Engineer: Which surface does this antibody Fv cover on its target, the SUI1 domain of translation machinery-associated protein 22 from Aspergillus clavatus?

Target: VQIKRVERNKRKHVTVITGLEVHGLENKKVAKELGKKFATGSSVTKSPAGVEEITVQGDVSEDVQEWLLEVY

Starting design: VH: QVQLVQSGSEVKKPGASVKVSCKASGYDFKWYSISWVRQAPGQGLEWMGWIWSLFNLQKYGNNLQGRVTVTTDTSTATAYMEVRSLTSDDTAVYYCARGGGFGGGGGLAVWGQGTLVTVSS VL: DVVMTQSPLSLPVTLGQPASISCRSSQSLVASFGNNYLNWFQQRPGQSPRRLIYKASNRDSGVPDRFSGSGSGTTFTLKISRVEAEDVGIYYCMQNLQSPPTFGQGTKVEIK

In silico complex, binder last:
Amino acid sequence: VQIKRVERNKRKHVTVITGLEVHGLENKKVAKELGKKFATGSSVTKSPAGVEEITVQGDVSEDVQEWLLEVY
Amino acid sequence: QVQLVQSGSEVKKPGASVKVSCKASGYDFKWYSISWVRQAPGQGLEWMGWIWSLFNLQKYGNNLQGRVTVTTDTSTATAYMEVRSLTSDDTAVYYCARGGGFGGGGGLAVWGQGTLVTVSS
Amino acid sequence: DVVMTQSPLSLPVTLGQPASISCRSSQSLVASFGNNYLNWFQQRPGQSPRRLIYKASNRDSGVPDRFSGSGSGTTFTLKISRVEAEDVGIYYCMQNLQSPPTFGQGTKVEIK
Repeated sequence: VQIKRVERNKRKHVTVITGLEVHGLENKKVAKELGKKFATGSSVTKSPAGVEEITVQGDVSEDVQEWLLEVY
Repeated sequence: QVQLVQSGSEVKKPGASVKVSCKASGYDFKWYSISWVRQAPGQGLEWMGWIWSLFNLQKYGNNLQGRVTVTTDTSTATAYMEVRSLTSDDTAVYYCARGGGFGGGGGLAVWGQGTLVTVSS
Repeated sequence: DVVMTQSPLSLPVTLGQPASISCRSSQSLVASFGNNYLNWFQQRPGQSPRRLIYKASNRDSGVPDRFSGSGSGTTFTLKISRVEAEDVGIYYCMQNLQSPPTFGQGTKVEIK
């Protein structure tokens, strides 16, 4: 599992999450719940290598890491 | 206020099964895992496994050789832990504890009161 | 599994004096964003464990400020600045960075 903080510009960040499916998690379900929790945009996309990624608007990377810590 | 309330103590004979309940209140049950930890008399704490209803996912420690099953009933916010084929080595206090979550480090912040299971012939 | 080793295992203390408990992990407990996922629990006689400290140094709500946690990486310390009678019990460290979570052996604190 990788959770990255990605800067869009100096004031805006997104959180990108990969690798959840190897632990039995469904990316669409996780993205939906994160969008609810943080009241923000959250979606599943595919990288150029075909790997699913969850993108959550905002800098919530540490919160997401703690939430999913037991899974990985 | 977050609370975990467990079912009462049990006395069992070797070979029987026991099922302990853990009713949660004061939070959104699906968003946090429930872990089970046991403590034999005079001994330390041993993690047994967890279940997370949001993800329909559970994990177990290796120490119980497949004898443990954890389940949930989300409609009643209750977790269950069953140990089959009991031996005297299973005599312990069994705790449920709330696991992963936001803002609290994810490390068993809230514990139930414990359920003593005594296995004797 | 990450092995957690506590020292001492028995700690007789005098009321009003400081106490210190050490915990060492077999692997680093530092996560990618710099947090150390090390917890301290207190178990009073006949009671459930109660979490005192999370992420090495953060006190839980309602925990007296005489309790403090410190350390990083593989070495951690719980300190009680002035021991009170209610502090008698067994203290456990636990890591929750690596699955499965694992506990130290416990340190029994008693008034001498």

Analyst: Mainly two helices and the chain's tail. One helix presents K29, E33 and K37; the other runs through E62, E66 and W67 toward E70 and V71. Target residues go unprefixed, H: and L: mark the heavy and light chains, and numbering is sequential along each. All structures and outcomes here come from computer prediction, with nothing measured experimentally.

Engineer: The first mutant has H:S33R and L:S99V. H:S33 hydrogen-bonds to E70, and L:S99 grazes E70 and Y72. Is predicted binding up, down or flat?

Analyst: Up, so this becomes the parent. H:R33 hydrogen-bonds to the backbone of W67 and L69, and L:V99 rests against E70. Arginine's reach probably suits the carbonyls at the helix end, though either change could be responsible.

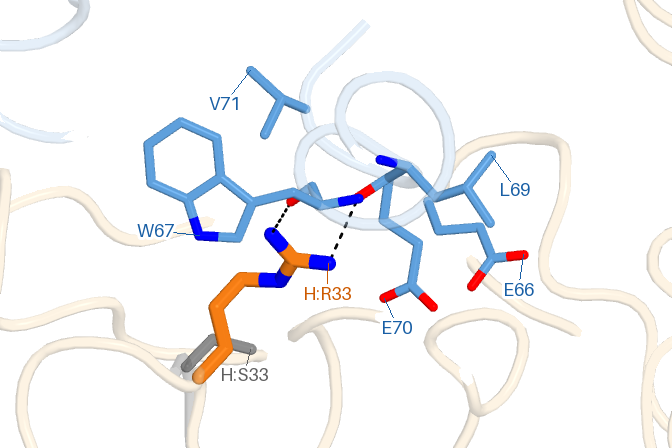
H:S33R near E66, W67, L69, E70 and V71, with the old side chain gray, the new one orange and target residues blue. The close-ups each come from a single predicted structure, whose polar contacts are dashed; the text counts only contacts that most of the models share.

Engineer: Take H:W31V, H:K59M and L:F33L. H:W31 contacts E33, K37 and W67, H:K59 bonds to V71's backbone, and L:F33 covers I3, S61, E62 and Q65. Would binding be unaffected?

Analyst: No, it is predicted to drop sharply. The mutant has no reliable pose to read contacts from. Shrinking two aromatics while removing a hydrogen-bond donor may cost too much at once.

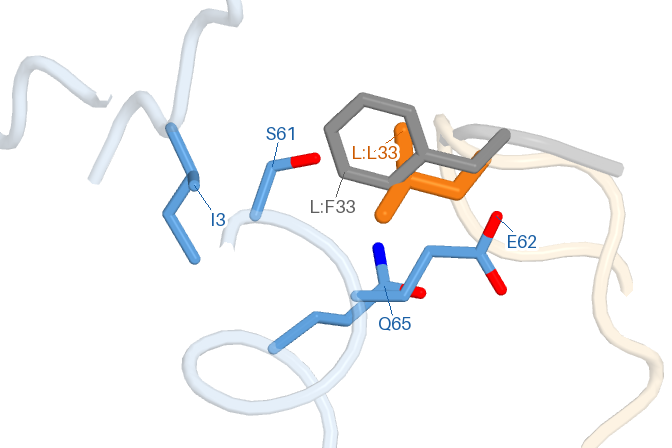
L:F33L laid onto the parent's pose, beside I3, S61, E62 and Q65.

Engineer: L:M94, in CDR-L3, has no consistent target contact. Say what L:M94K does to the interaction.

Analyst: It tightens it in the prediction, and is carried forward. L:K94 forms a salt bridge with E70, and H:W50 gains a bond to that residue's backbone. Giving the glutamate a positive partner is the likely benefit.

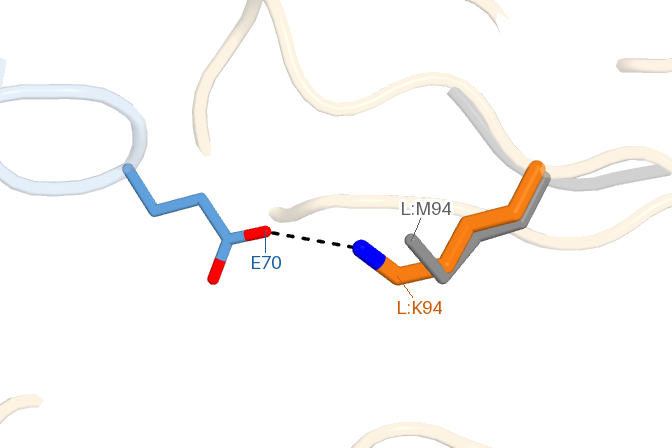
L:M94K with E70.

Engineer: H:R33 holds the backbone of W67 and L69, and L:S32 bonds to Q65. How would H:R33T with L:S32W change the interaction?

Analyst: It would be expected to weaken it greatly. H:T33 bonds to E70 instead, and L:W32 leans on I3. Threonine seems too short to replace arginine's backbone bonds, but the tryptophan may share the blame.

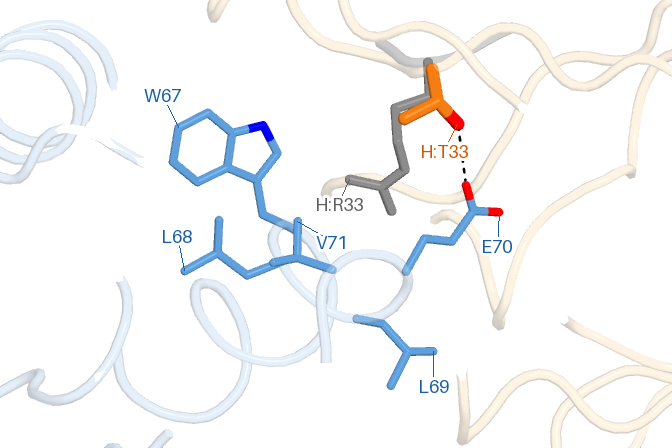
H:R33T beside W67, L68, L69, E70 and V71.

Engineer: Consider H:W31Y, H:R33T and L:V99S. H:W31 meets E33, K37 and W67, H:R33 has its backbone bonds, and L:V99 touches E70 and Y72. A stronger or weaker candidate?

Analyst: Much weaker, by prediction. The pose shifts: H:Y31 keeps only E33, H:T33 skims V71, L:S99 loses steady contact, and H:W50 leaves E70. A loosened hold around E70 could explain it, though no change is isolated.

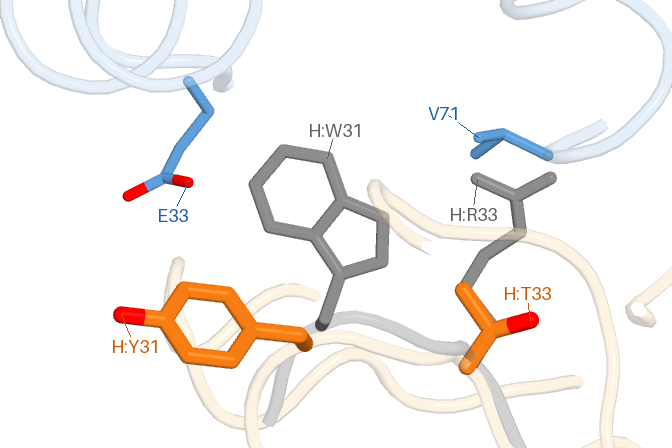
H:W31Y and H:R33T near E33 and V71, with the parent laid onto the new pose.

Engineer: Next are H:W52L, H:L57I and L:P101A. H:W52 lies against W67, L68 and V71, H:L57 against L25, and L:P101 against E70. Up, down or flat?

Analyst: Far down, as modelled. H:I57 and L:A101 keep their partners, but H:L52 reaches only W67, and H:L54 loses a backbone bond to K29. I suspect leucine is too small to span this hydrophobic patch.

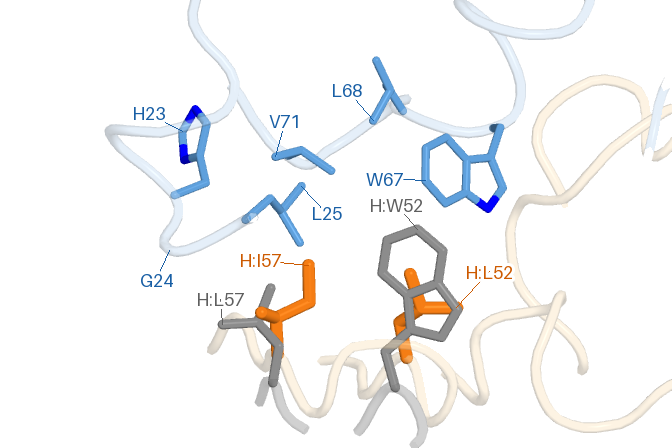
H:W52L and H:L57I among H23, G24, L25, W67, L68 and V71.

Engineer: H:L57 touches L25, H:F102 nestles among K37, F38, D63 and W67, and L:L97 brushes L69 and Y72. Is it true that H:L57Y, H:F102K and L:L97M would leave binding alone?

Analyst: No, computed binding falls steeply. H:Y57 adds a bond to the backbone of target H23, and L:M97 stays peripheral, but H:K102 only grazes E66. A charged lysine probably fits poorly between the target's aromatics and K37.

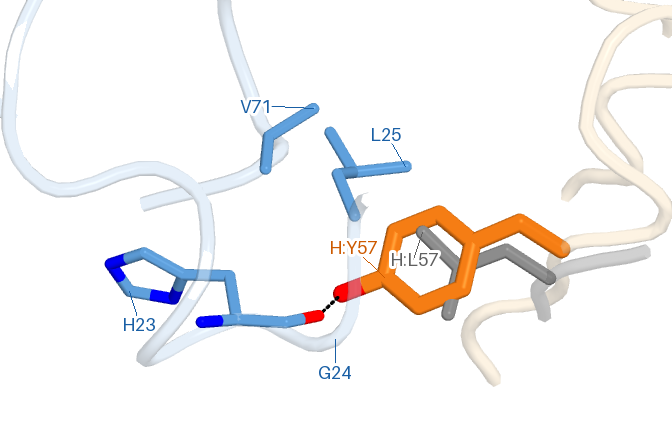
H:L57Y beside target H23, G24, L25 and V71.

Engineer: L:S32 bonds to Q65, L:Y37 bonds to E66 and touches L69, and L:K94 pairs with E70. What do L:S32I, L:Y37V and L:K94Y do together?

Analyst: They loosen the predicted interaction severely, leaving no trustworthy pose. Two hydroxyls and a positive charge disappear from a polar, acidic face, a plausible cause that I cannot divide among them.

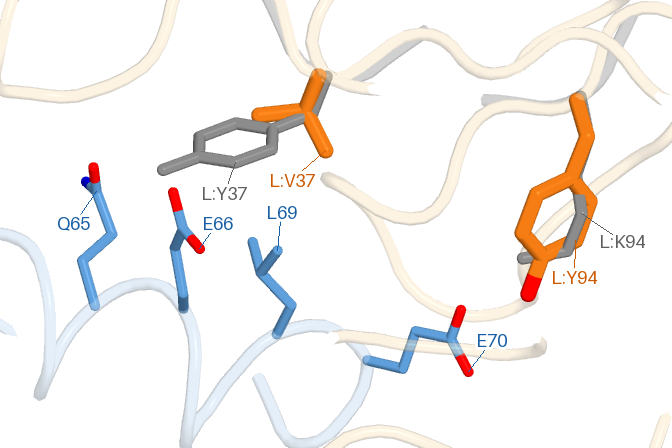
L:Y37V and L:K94Y laid onto the parent's pose, near Q65, E66, L69 and E70.

Engineer: How would H:G105V and L:Y37F affect things? H:G105's backbone and L:Y37's side chain both hydrogen-bond to E66.

Analyst: They would weaken modelled binding. L:F37 sits against Q65, E66 and L69 but has no hydroxyl to donate, and H:V105 makes no lasting contact. E66 apparently prefers polar partners to packing alone.

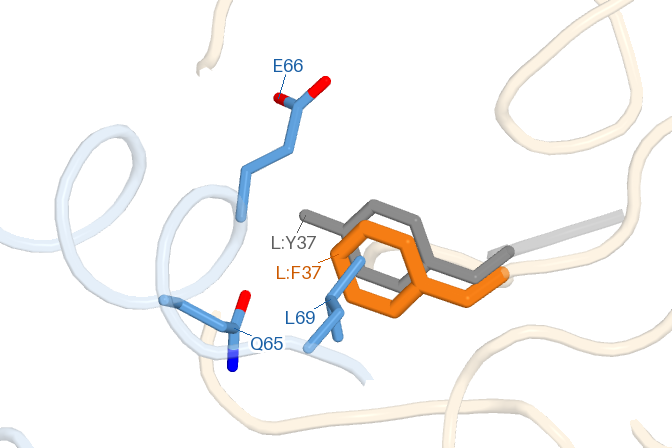
L:Y37F with Q65, E66 and L69.

Engineer: H:R33V alone replaces the arginine bonded to the backbone of W67 and L69. Stronger or weaker?

Analyst: Far weaker, the prediction says. H:V33 touches E70, but the backbone bonds go, as does L:K94's salt bridge. This isolates arginine's contribution and fits both threonine mutants: a long donor seems to anchor this region.

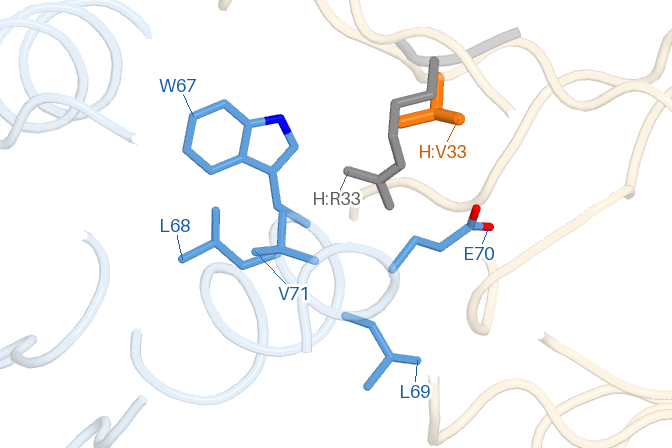
H:R33V beside W67, L68, L69, E70 and V71.

Engineer: Now H:W31Y, L:A31G and L:N96S. H:W31 contacts E33, K37 and W67, L:A31 skims Q65, and L:N96 lies against E70. Up, down or flat?

Analyst: Up in the prediction, making this the parent. L:S96 adds a hydrogen bond to E70 and L:N35 gains one to E66, while L:G31 still skims Q65 and H:Y31 merely brushes E33 and K36. The new bonds may outweigh the lost packing and two lost CDR-H3 bonds to E66. H:W31Y also features in an earlier weaker mutant, so its own effect is unclear.

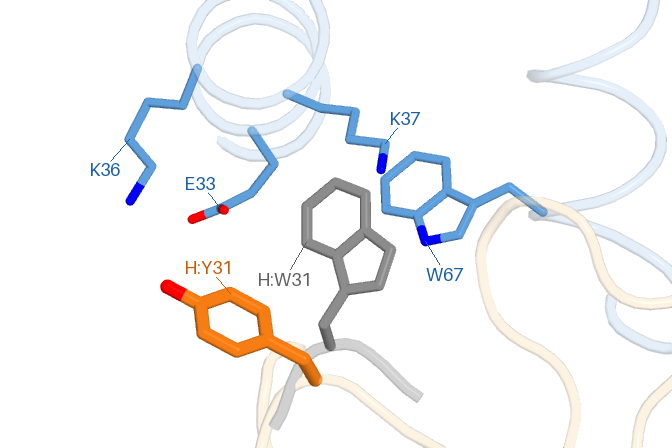
H:W31Y near E33, K36, K37 and W67.

Engineer: H:W50 bonds to E70's backbone and lies across E70 and V71. Would H:W50N leave binding unaffected?

Analyst: No, a large drop is predicted. H:N50 has no stable contact, the pose moves, and H:W52 loses W67 and V71. The indole probably both grips the tail and positions its neighbors.

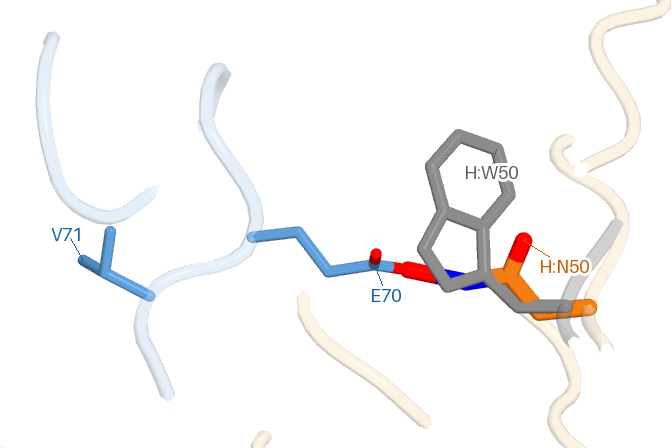
H:W50N with E70 and V71.

Engineer: H:Y31 brushes E33 and K36, while H:F55 covers L25, K29, V30 and W67. Say what H:Y31W with H:F55S does.

Analyst: It loosens the computed interaction considerably. H:W31 regains E33, K37 and W67, but H:S55 scarcely reaches L25. Since earlier parents accommodate that tryptophan, uncovering the hydrophobic patch between the helices is the likelier cause.

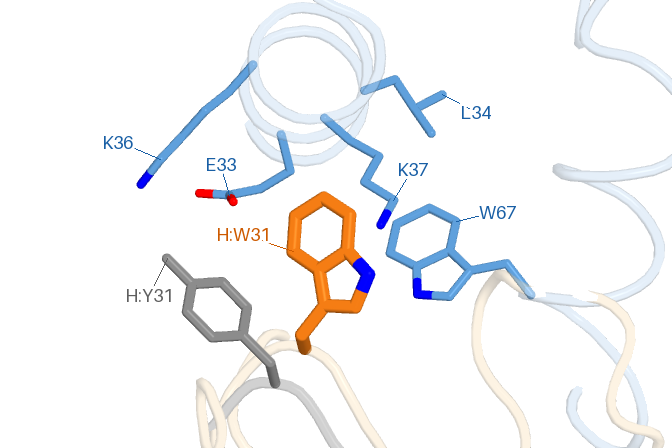
H:Y31W near E33, L34, K36, K37 and W67.

Engineer: How would H:K59R, L:Y37I and L:L97M alter the interaction? H:K59 now grazes target H23 and V71, L:Y37 bonds to E66 and touches L69, and L:L97 skims Q65, L69 and Y72.

Analyst: They are expected to weaken it. H:R59 gains bonds to the backbone of target H23 and V71, but L:I37 keeps only L69 and L:M97 drifts out of contact. As with phenylalanine and valine there, losing the tyrosine hydroxyl may matter.

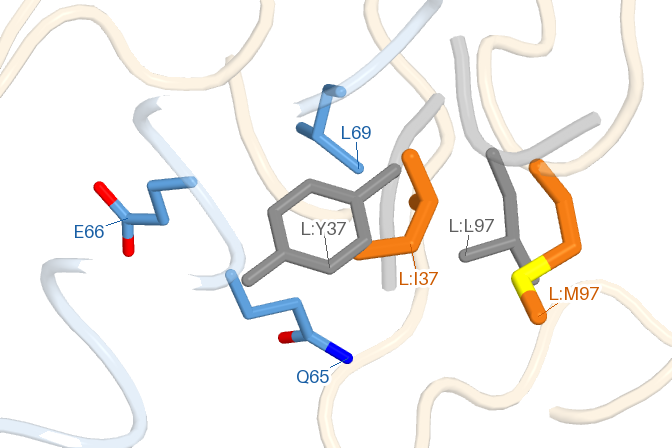
L:Y37I and L:L97M near Q65, E66 and L69.

Engineer: H:Y31 brushes E33 and K36, H:F55 covers L25, K29, V30 and W67, and L:P101 meets E70. Do H:Y31I, H:F55L and L:P101T make a stronger or weaker candidate?

Analyst: A much weaker one, as predicted. L:T101 adds a bond to E70, but H:I31 has no steady partner, H:L55 misses W67, and L:N35 loses its bonds to E62 and E66. An aromatic at H:55 may be needed to reach W67, though the changes are not separated.

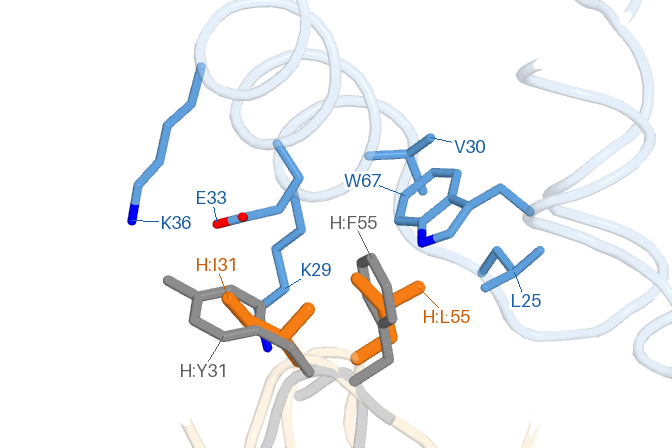
H:F55L and H:Y31I among L25, K29, V30, E33, K36 and W67.

Engineer: Which design is best overall?

Analyst: The one carrying H:W31Y, H:S33R, L:A31G, L:M94K, L:N96S and L:S99V. Its interface is confidently modelled, and its predicted binding far exceeds the starting design's.

Final design: VH: QVQLVQSGSEVKKPGASVKVSCKASGYDFKYYRISWVRQAPGQGLEWMGWIWSLFNLQKYGNNLQGRVTVTTDTSTATAYMEVRSLTSDDTAVYYCARGGGFGGGGGLAVWGQGTLVTVSS VL: DVVMTQSPLSLPVTLGQPASISCRSSQSLVGSFGNNYLNWFQQRPGQSPRRLIYKASNRDSGVPDRFSGSGSGTTFTLKISRVEAEDVGIYYCKQSLQVPPTFGQGTKVEIK

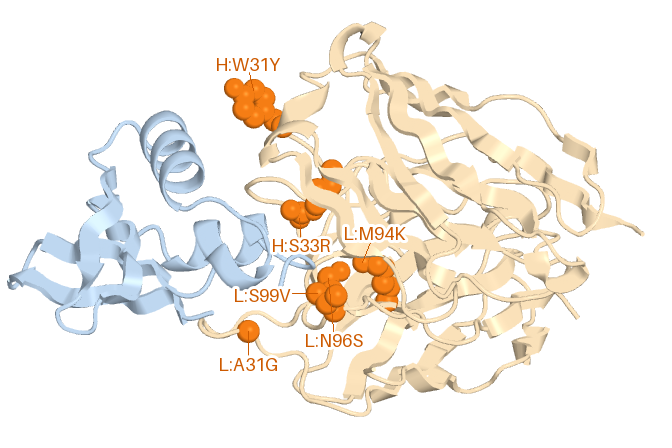
The whole final complex, with the target pale blue, the binder pale orange and side chains differing from the start as orange spheres.

Engineer: So what does this target want from a binder?

Analyst: The predictions favor a firm hold on the helix end and tail: arginine at H:33 for the W67 and L69 backbone, lysine at L:94 for E70's charge, and tryptophan at H:50 across E70 and V71. Single changes support each.

Combined changes suggest the rest. The hydrophobic surface around W67 suits large aromatics at H:52, H:55 and H:102. The acidic face suits donors, with L:Y37 and L:N35 at E66 and L:S96 at E70. Avoid shortening the arginine, shrinking those aromatics, putting lysine at H:102 or stripping hydrogen-bond partners from E66. In these predictions, an extra bond elsewhere does not make up for such losses.